User: A binding site rich in lysine and arginine, with exposed hydrophobic side chains alongside, poses a chemical problem: a partner has to cover the oily surfaces without leaving the charges stranded away from water. The target here is an HTH myb-type domain-containing protein from Rhizophagus, and the binder is a 92-residue minibinder.

Target: MSKVTKEPLFTKEADKSIIDCMVNQGYETLYPNNHFAEIEKVIPEYKAKRIRQRWVDKLKPGLNRDRLSKEEKEFVVQWIKKNLGPNDEIKWKDLISDMEEEFHTLRPDNIPKNYWYTLQRKLLSKISHNEELTPLQILSLLSPNPQLTG

Starting binder: MNKVFLINGAQILQIGDFYFVTAPDGGQGVLNEKERKELILELKEDNPDSDEEYEYDDEGLIKKVLKEIDLEFVKKRSPEAYEKLIKYIKSL

This is the structural model for those sequences.
Amino acid sequence: MSKVTKEPLFTKEADKSIIDCMVNQGYETLYPNNHFAEIEKVIPEYKAKRIRQRWVDKLKPGLNRDRLSKEEKEFVVQWIKKNLGPNDEIKWKDLISDMEEEFHTLRPDNIPKNYWYTLQRKLLSKISHNEELTPLQILSLLSPNPQLTG
Amino acid sequence: MNKVFLINGAQILQIGDFYFVTAPDGGQGVLNEKERKELILELKEDNPDSDEEYEYDDEGLIKKVLKEIDLEFVKKRSPEAYEKLIKYIKSL
């Protein structure tokens, strides 16, 4: 009997393998549409989706992992207000792409996302609310007129 | 004393000298104290705008965290940690 177990934490060795594939062996050029699936063949303990997320969050050269600037924080909130999809879906990949165009810096997916959820936690604490807030509720609580700091 | 630590989406259950980790992406780990300290530093890099780390001994939260732990993973990784985890589960 075989039961599929969950994947392990990433290790230094796994990270080194991902970097080697992408940077030294040029997998993005060799496998332009499936390089993470090819990396999964090298480190089969990890699924391609998790390898991709690890790459864009931590390993990709040139990632800016510093604290978000005030301007970036304002951009995140305004962007979500303008681009909230059906069912309150936030398309994080699109946000990151637009931030790169606006600020000329490459952000990991998880830093703006973690900032947004930090805002939610702070707002929940202020209103003594036990249920998760929707993105629309978060936006309403932050400001009715963000240009006037309202 | 058995505690749960929540930090940046990661869940860490302490039983004795073992730390059972479920990372934000669902990844599993059985860590010692040194490895836990290294992980916490890494996790803090993922949210530089917050220094929040929460310690809980609430039984309801502990049971939720236990459901996220992959027992077969733990057994394969460390039979000793597995035995302590099972003993703890049976004591609930």

How do they meet?

Advisor: The structures and binding effects are all computed rather than measured, so they may be mistaken. In the starting model, a binder strand pairs backbone to backbone with the target's N-terminal loop. Acidic residues in and after the binder's first helix face the target's basic side chains.

User: Determine whether predicted binding rises after changing the binder's aspartate 46 to threonine.

Advisor: No, it is predicted to stay about flat. Asp46, in the first helix, forms salt bridges with target Lys58 and Arg65 and a hydrogen bond with Asn110. Threonine gives these up, but rests against Asn110, keeps the backbone hydrogen bond to target Asn114 and bonds further with that residue. The new contacts may offset the lost charge pairing. The starting design remains the running best.

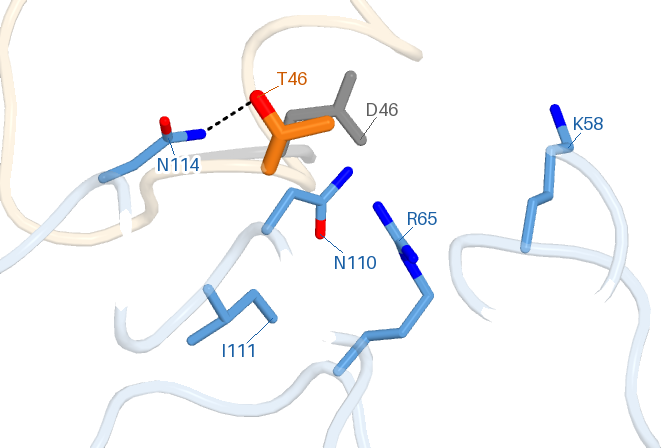
Aspartate 46 to threonine, with the old side chain in gray, the new one in orange and target Lys58, Arg65, Asn110 and Asn114 in blue. These views use one predicted model apiece and draw its polar contacts as dashes; only those that persist from model to model count as bonds in the text.

User: Might the glutamate 72 to tyrosine mutant be expected to bind the target more poorly?

Advisor: No; it is predicted to bind better. Glu72, in the binder's third helix, only grazes target Lys3 and Thr5, whereas tyrosine lies against both, probably because its ring offers their carbon atoms a broader surface. Elsewhere, binder Leu6 gains contact with target Leu139 and Leu142, and binder Gln11 with Leu139. This mutant, now engaging that leucine patch, becomes the running best.

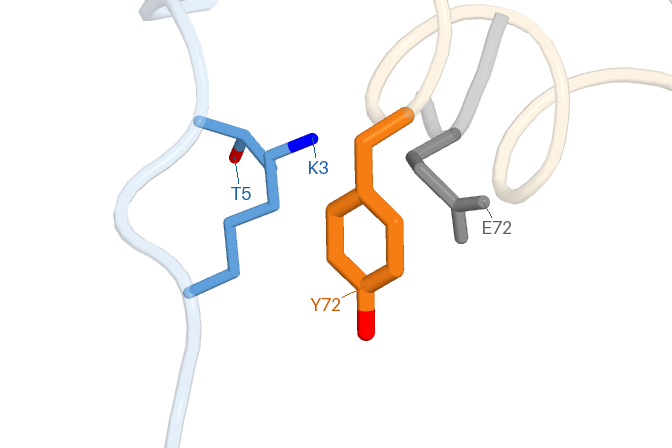
Glutamate 72 to tyrosine, beside target Lys3 and Thr5.

User: Does changing glycine 29 to asparagine and aspartate 49 to glutamate improve complementarity at the interface?

Advisor: No, predicted binding worsens sharply. In the binder's fourth strand, Asn29 presses on target Leu9, which glycine hardly reaches. Loop residue Glu49 keeps aspartate's salt bridges to target Arg67 and Lys73 and adds a hydrogen bond to the Leu68 backbone. However, binder Leu6 and Gln11 leave the leucine patch. The extra bulk may disturb the fit, though neither replacement can be blamed separately.

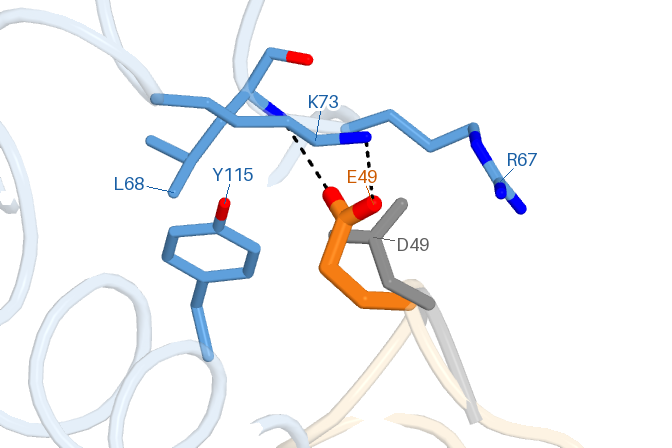
Aspartate 49 to glutamate, with target Arg67, Leu68, Lys73 and Tyr115.

User: Determine whether predicted binding rises after changing asparagine 47 to aspartate and tyrosine 72 to glutamate.

Advisor: No, it is predicted to fall steeply. In the loop after the first helix, Asp47 touches target Asn114 and hydrogen-bonds to Thr118, just as asparagine does. Glu72 retains contact with target Thr5 but loses Lys3, and the Leu6 and Gln11 contacts go too. Undoing the tyrosine plausibly explains part of the decline, and Tyr72 stays.

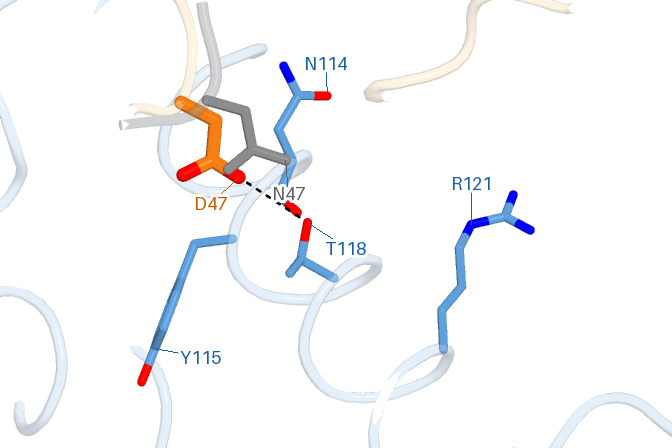
Asparagine 47 to aspartate, near target Asn114, Tyr115, Thr118 and Arg121.

User: Might a mutant combining alanine 23 to serine with asparagine 47 to aspartate be expected to bind more poorly?

Advisor: Yes, much poorer binding is expected. Strand position 23 has only glancing contact with target Leu9 either way. Asp47 keeps asparagine's contacts and even adds a salt bridge to target Arg121, yet Leu6 and Gln11 again lose the leucine patch. Both Asp47 mutants fare badly, perhaps because a carboxylate is costly to strip of water here, but each carries another replacement.

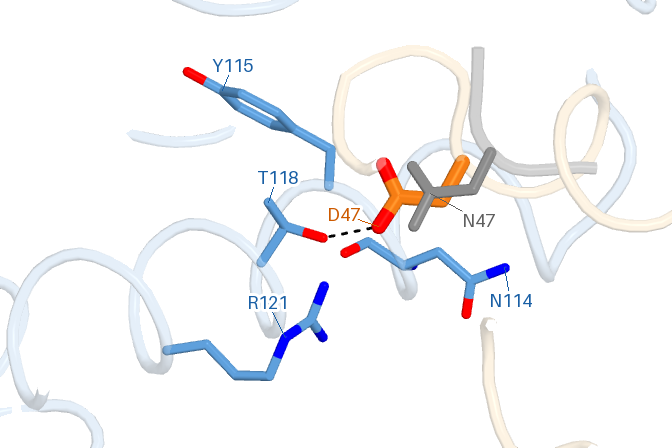
Asparagine 47 to aspartate, shown with target Asn114, Thr118 and Arg121.

User: Does glutamine 28 to isoleucine improve complementarity with the target?

Advisor: No, modelled binding worsens. Either residue in this binder strand leans on target Lys6 and forms backbone hydrogen bonds with Glu7 and Leu9, so the local contacts do not explain the result. The visible loss lies elsewhere, where Leu6 and Gln11 release the leucine patch.

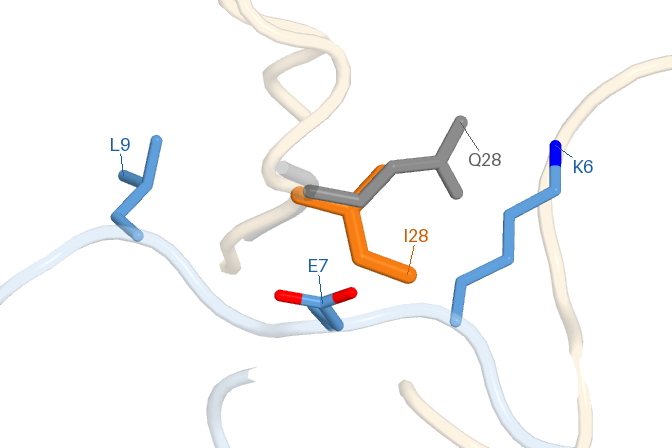
Glutamine 28 to isoleucine, alongside target Lys6, Glu7 and Leu9.

User: Determine whether predicted binding rises after changing leucine 6 to proline and glutamate 52 to aspartate.

Advisor: No, a large fall is predicted. Pro6 loses leucine's hold on target Leu139 and Leu142, and the shorter loop residue Asp52 loses the salt bridge to target Arg121. Binder Tyr54 and Tyr56 also come away from target Ile138 and Pro135. Proline lacks a backbone amide hydrogen and may distort the first strand, although the two effects cannot be separated.

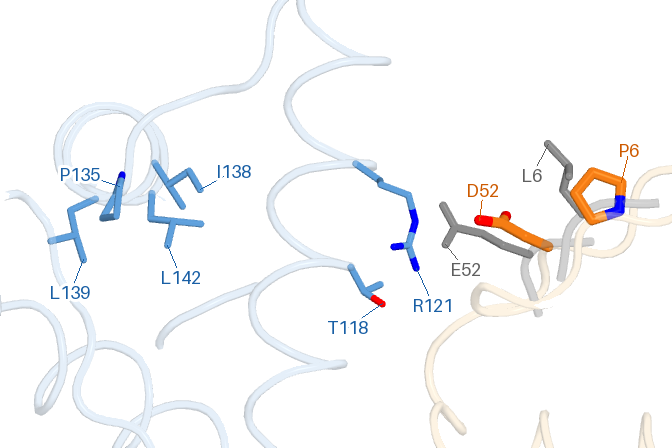
Leucine 6 to proline and glutamate 52 to aspartate, with target Arg121, Ile138, Leu139 and Leu142.

User: Might the mutant with aspartate 46 to serine and aspartate 70 to lysine be expected to bind more poorly?

Advisor: Yes, poorer binding is expected. Ser46 keeps the backbone hydrogen bond to target Asn114 but forfeits the salt bridges to Lys58 and Arg65. Loop residue Lys70 still touches target Lys6 but no longer bonds to its backbone, and the binder shifts position. Since threonine at 46 is tolerated without a charge, suspicion falls on placing lysine beside a basic loop, though serine may contribute.

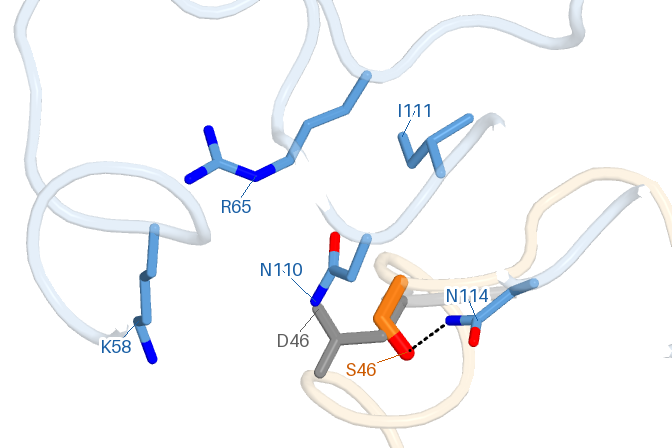
Aspartate 46 to serine, among target Lys58, Arg65, Asn110 and Asn114.

User: Does proline 24 to methionine improve complementarity at the interface?

Advisor: No, computed binding worsens. This binder loop position trades a faint contact with target Pro144 for a faint one with Asn114, while Leu6 and Gln11 slip off the leucine patch. Proline's rigidity may help shape the loop in a way flexible methionine cannot.

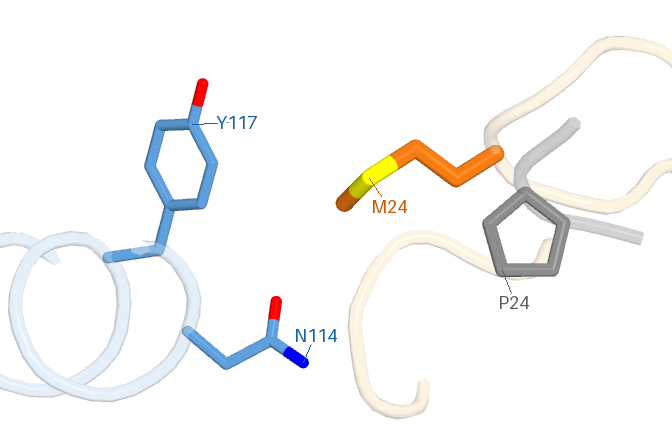
Proline 24 to methionine, near target Asn114 and Tyr117.

User: Determine whether predicted binding rises after changing glutamate 42 to arginine and glutamate 45 to serine.

Advisor: No, it drops heavily in the prediction. Glu42, in the first helix, pairs with target Arg54 and Lys58. Arginine instead reaches target Lys12 and Asp15 while bringing positive charge close to Arg54, and the binder settles differently. Ser45 loses only marginal contacts with target Arg65 and Ile111, so the charge reversal seems the likelier cause, though it is not tested alone.

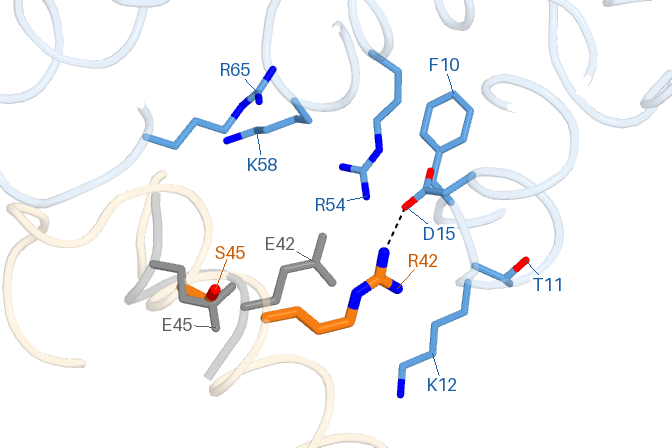
Glutamate 42 to arginine and glutamate 45 to serine, with target Lys12, Asp15, Arg54, Lys58 and Arg65.

User: Might the aspartate 25 to serine mutant be expected to bind more poorly?

Advisor: Yes, far poorer binding is expected. Binder loop residue Asp25 forms a salt bridge with target Arg50, which neutral serine scarcely reaches. Binder Tyr54 also loses target Ile138. So large an effect from a single replacement suggests that this charge pair is an anchor.

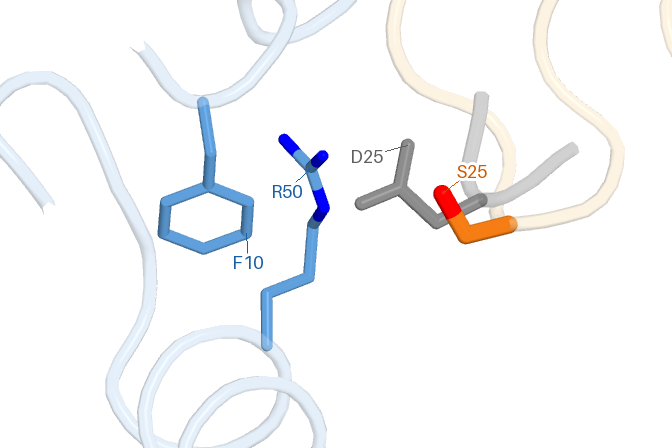
Aspartate 25 to serine, beside target Phe10 and Arg50.

User: Does glutamate 45 to asparagine improve complementarity with the target?

Advisor: No, predicted binding is essentially unchanged. In the running best, this helix glutamate only skims target Arg65 and Ile111, and asparagine makes no lasting contact. There appears to be little to lose here, and the binder keeps Glu45.

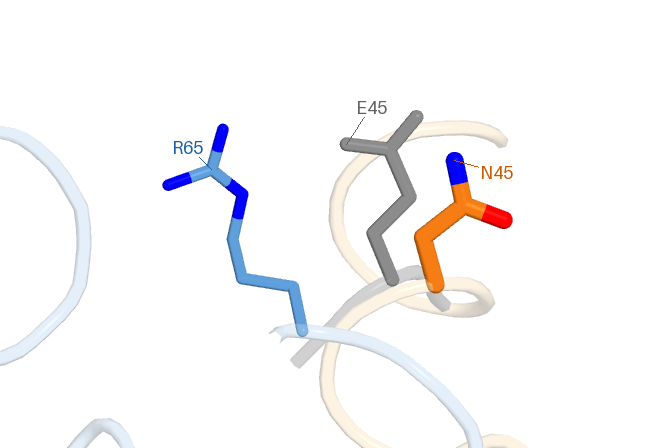
Glutamate 45 to asparagine, near target Arg65.

User: Determine whether predicted binding rises after changing lysine 76 to arginine.

Advisor: No, it is predicted to stay roughly level. Lys76, in the third helix, just brushes target Thr5, and arginine finds no stable partner. Keeping the same charge at the rim seems to matter little, and the replacement is not carried forward.

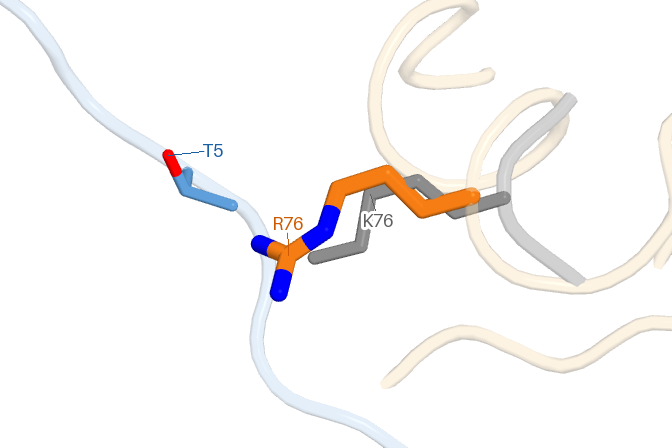
Lysine 76 to arginine, near target Thr5.

User: Might the phenylalanine 73 to tryptophan mutant be expected to bind more poorly?

Advisor: No; similar binding is expected. From the third helix, either ring sits against target Pro8. Tryptophan adds a hydrogen bond to the target's Lys6 backbone, but binder Leu6 loses target Leu142 and binder Tyr56 loses target Ile138. These changes may cancel, and the running best stands.

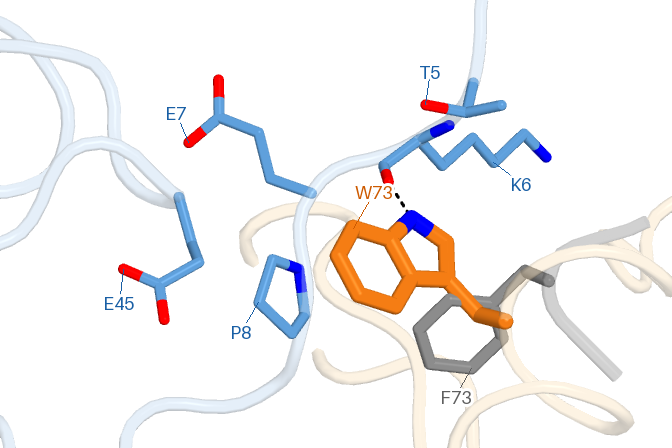
Phenylalanine 73 to tryptophan, with target Thr5, Lys6, Glu7 and Pro8.

User: Does changing phenylalanine 73 to leucine and arginine 77 to glutamine improve complementarity at the interface?

Advisor: Yes, predicted binding improves. Leu73 keeps the contact with target Pro8 and adds Val4 and Lys6, while position 77 remains barely in reach of Pro8. Binder Asp70 gains a hydrogen bond to the target's Thr5 backbone, and the backbone of binder Asp49 bonds to target Lys122. Branched leucine may fit this loop better than a flat ring, and glutamine may ease repulsion from a basic target, but credit belongs to the pair. Both join Tyr72 in the running best.

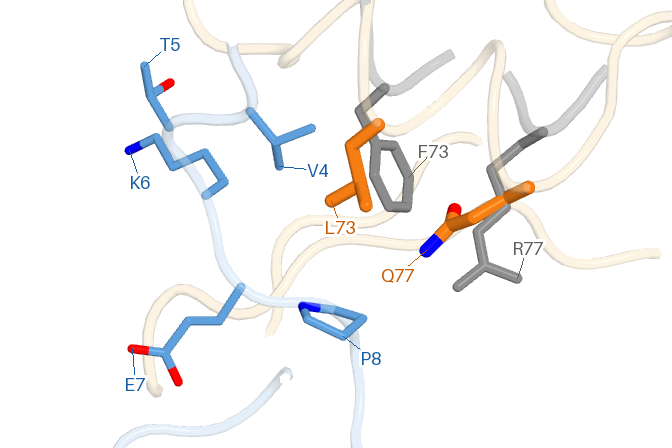
Phenylalanine 73 to leucine and arginine 77 to glutamine, along target Val4 through Pro8.

User: Determine whether predicted binding rises after changing proline 48 to tyrosine.

Advisor: No, it is predicted to fall a long way. Binder loop residue Pro48 rests on target Arg67 and bonds to it through its backbone. Tyrosine spreads onto target Leu68 and Lys73 but loses that hydrogen bond, and binder Glu52 no longer lies snugly against target Arg121. Proline probably holds a loop shape worth more than the added surface, and it stays.

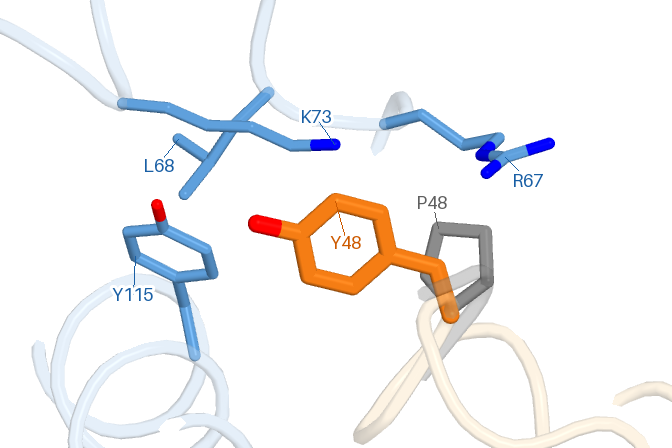
Proline 48 to tyrosine, with target Arg67, Leu68, Lys73 and Tyr115.

User: Which design is best overall, and what does this target want from a binder?

Advisor: The best predicted design carries glutamate 72 to tyrosine, phenylalanine 73 to leucine and arginine 77 to glutamine.

Its sequence: MNKVFLINGAQILQIGDFYFVTAPDGGQGVLNEKERKELILELKEDNPDSDEEYEYDDEGLIKKVLKEIDLYLVKKQSPEAYEKLIKYIKSL

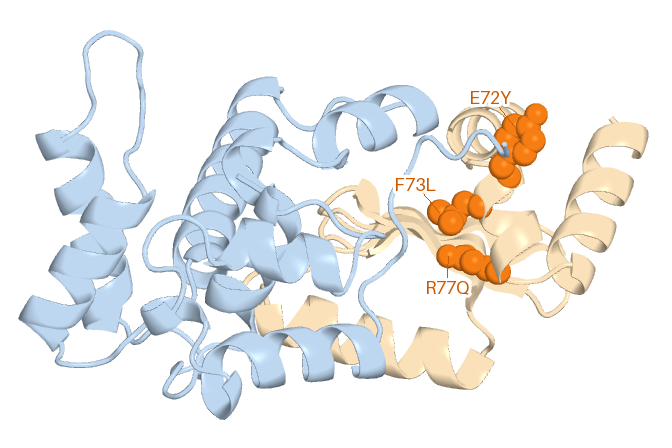
The final complex, with the target in pale blue, the binder in pale orange and side chains that differ from the start as orange spheres.

The predictions favor well-placed acids: binder Asp25 against target Arg50 most clearly, with Glu42 against Arg54 and Lys58, Asp49 against Arg67 and Lys73, and Glu52 against Arg121. The charge at binder position 45 or 46 appears dispensable.

Along the target's N-terminal loop, they favor strand pairing through binder Gln28, hydrogen bonding from Asp70, tyrosine at 72, and leucine at 73 together with glutamine at 77. The target's hydrophobic stretch from Pro135 to Leu142 is covered by binder Leu6, Gln11, Tyr54, Tyr56, Leu61 and Val65, and many poorer mutants lose some of this cover even when the replacement lies elsewhere.

The predictions disfavor isoleucine at binder position 28, serine at 25 and bulky substitutes for Pro24 or Pro48. Less certainly, because they come in paired replacements, they also disfavor positive charge at 42 or 70, aspartate at 47, asparagine at 29 and proline at 6.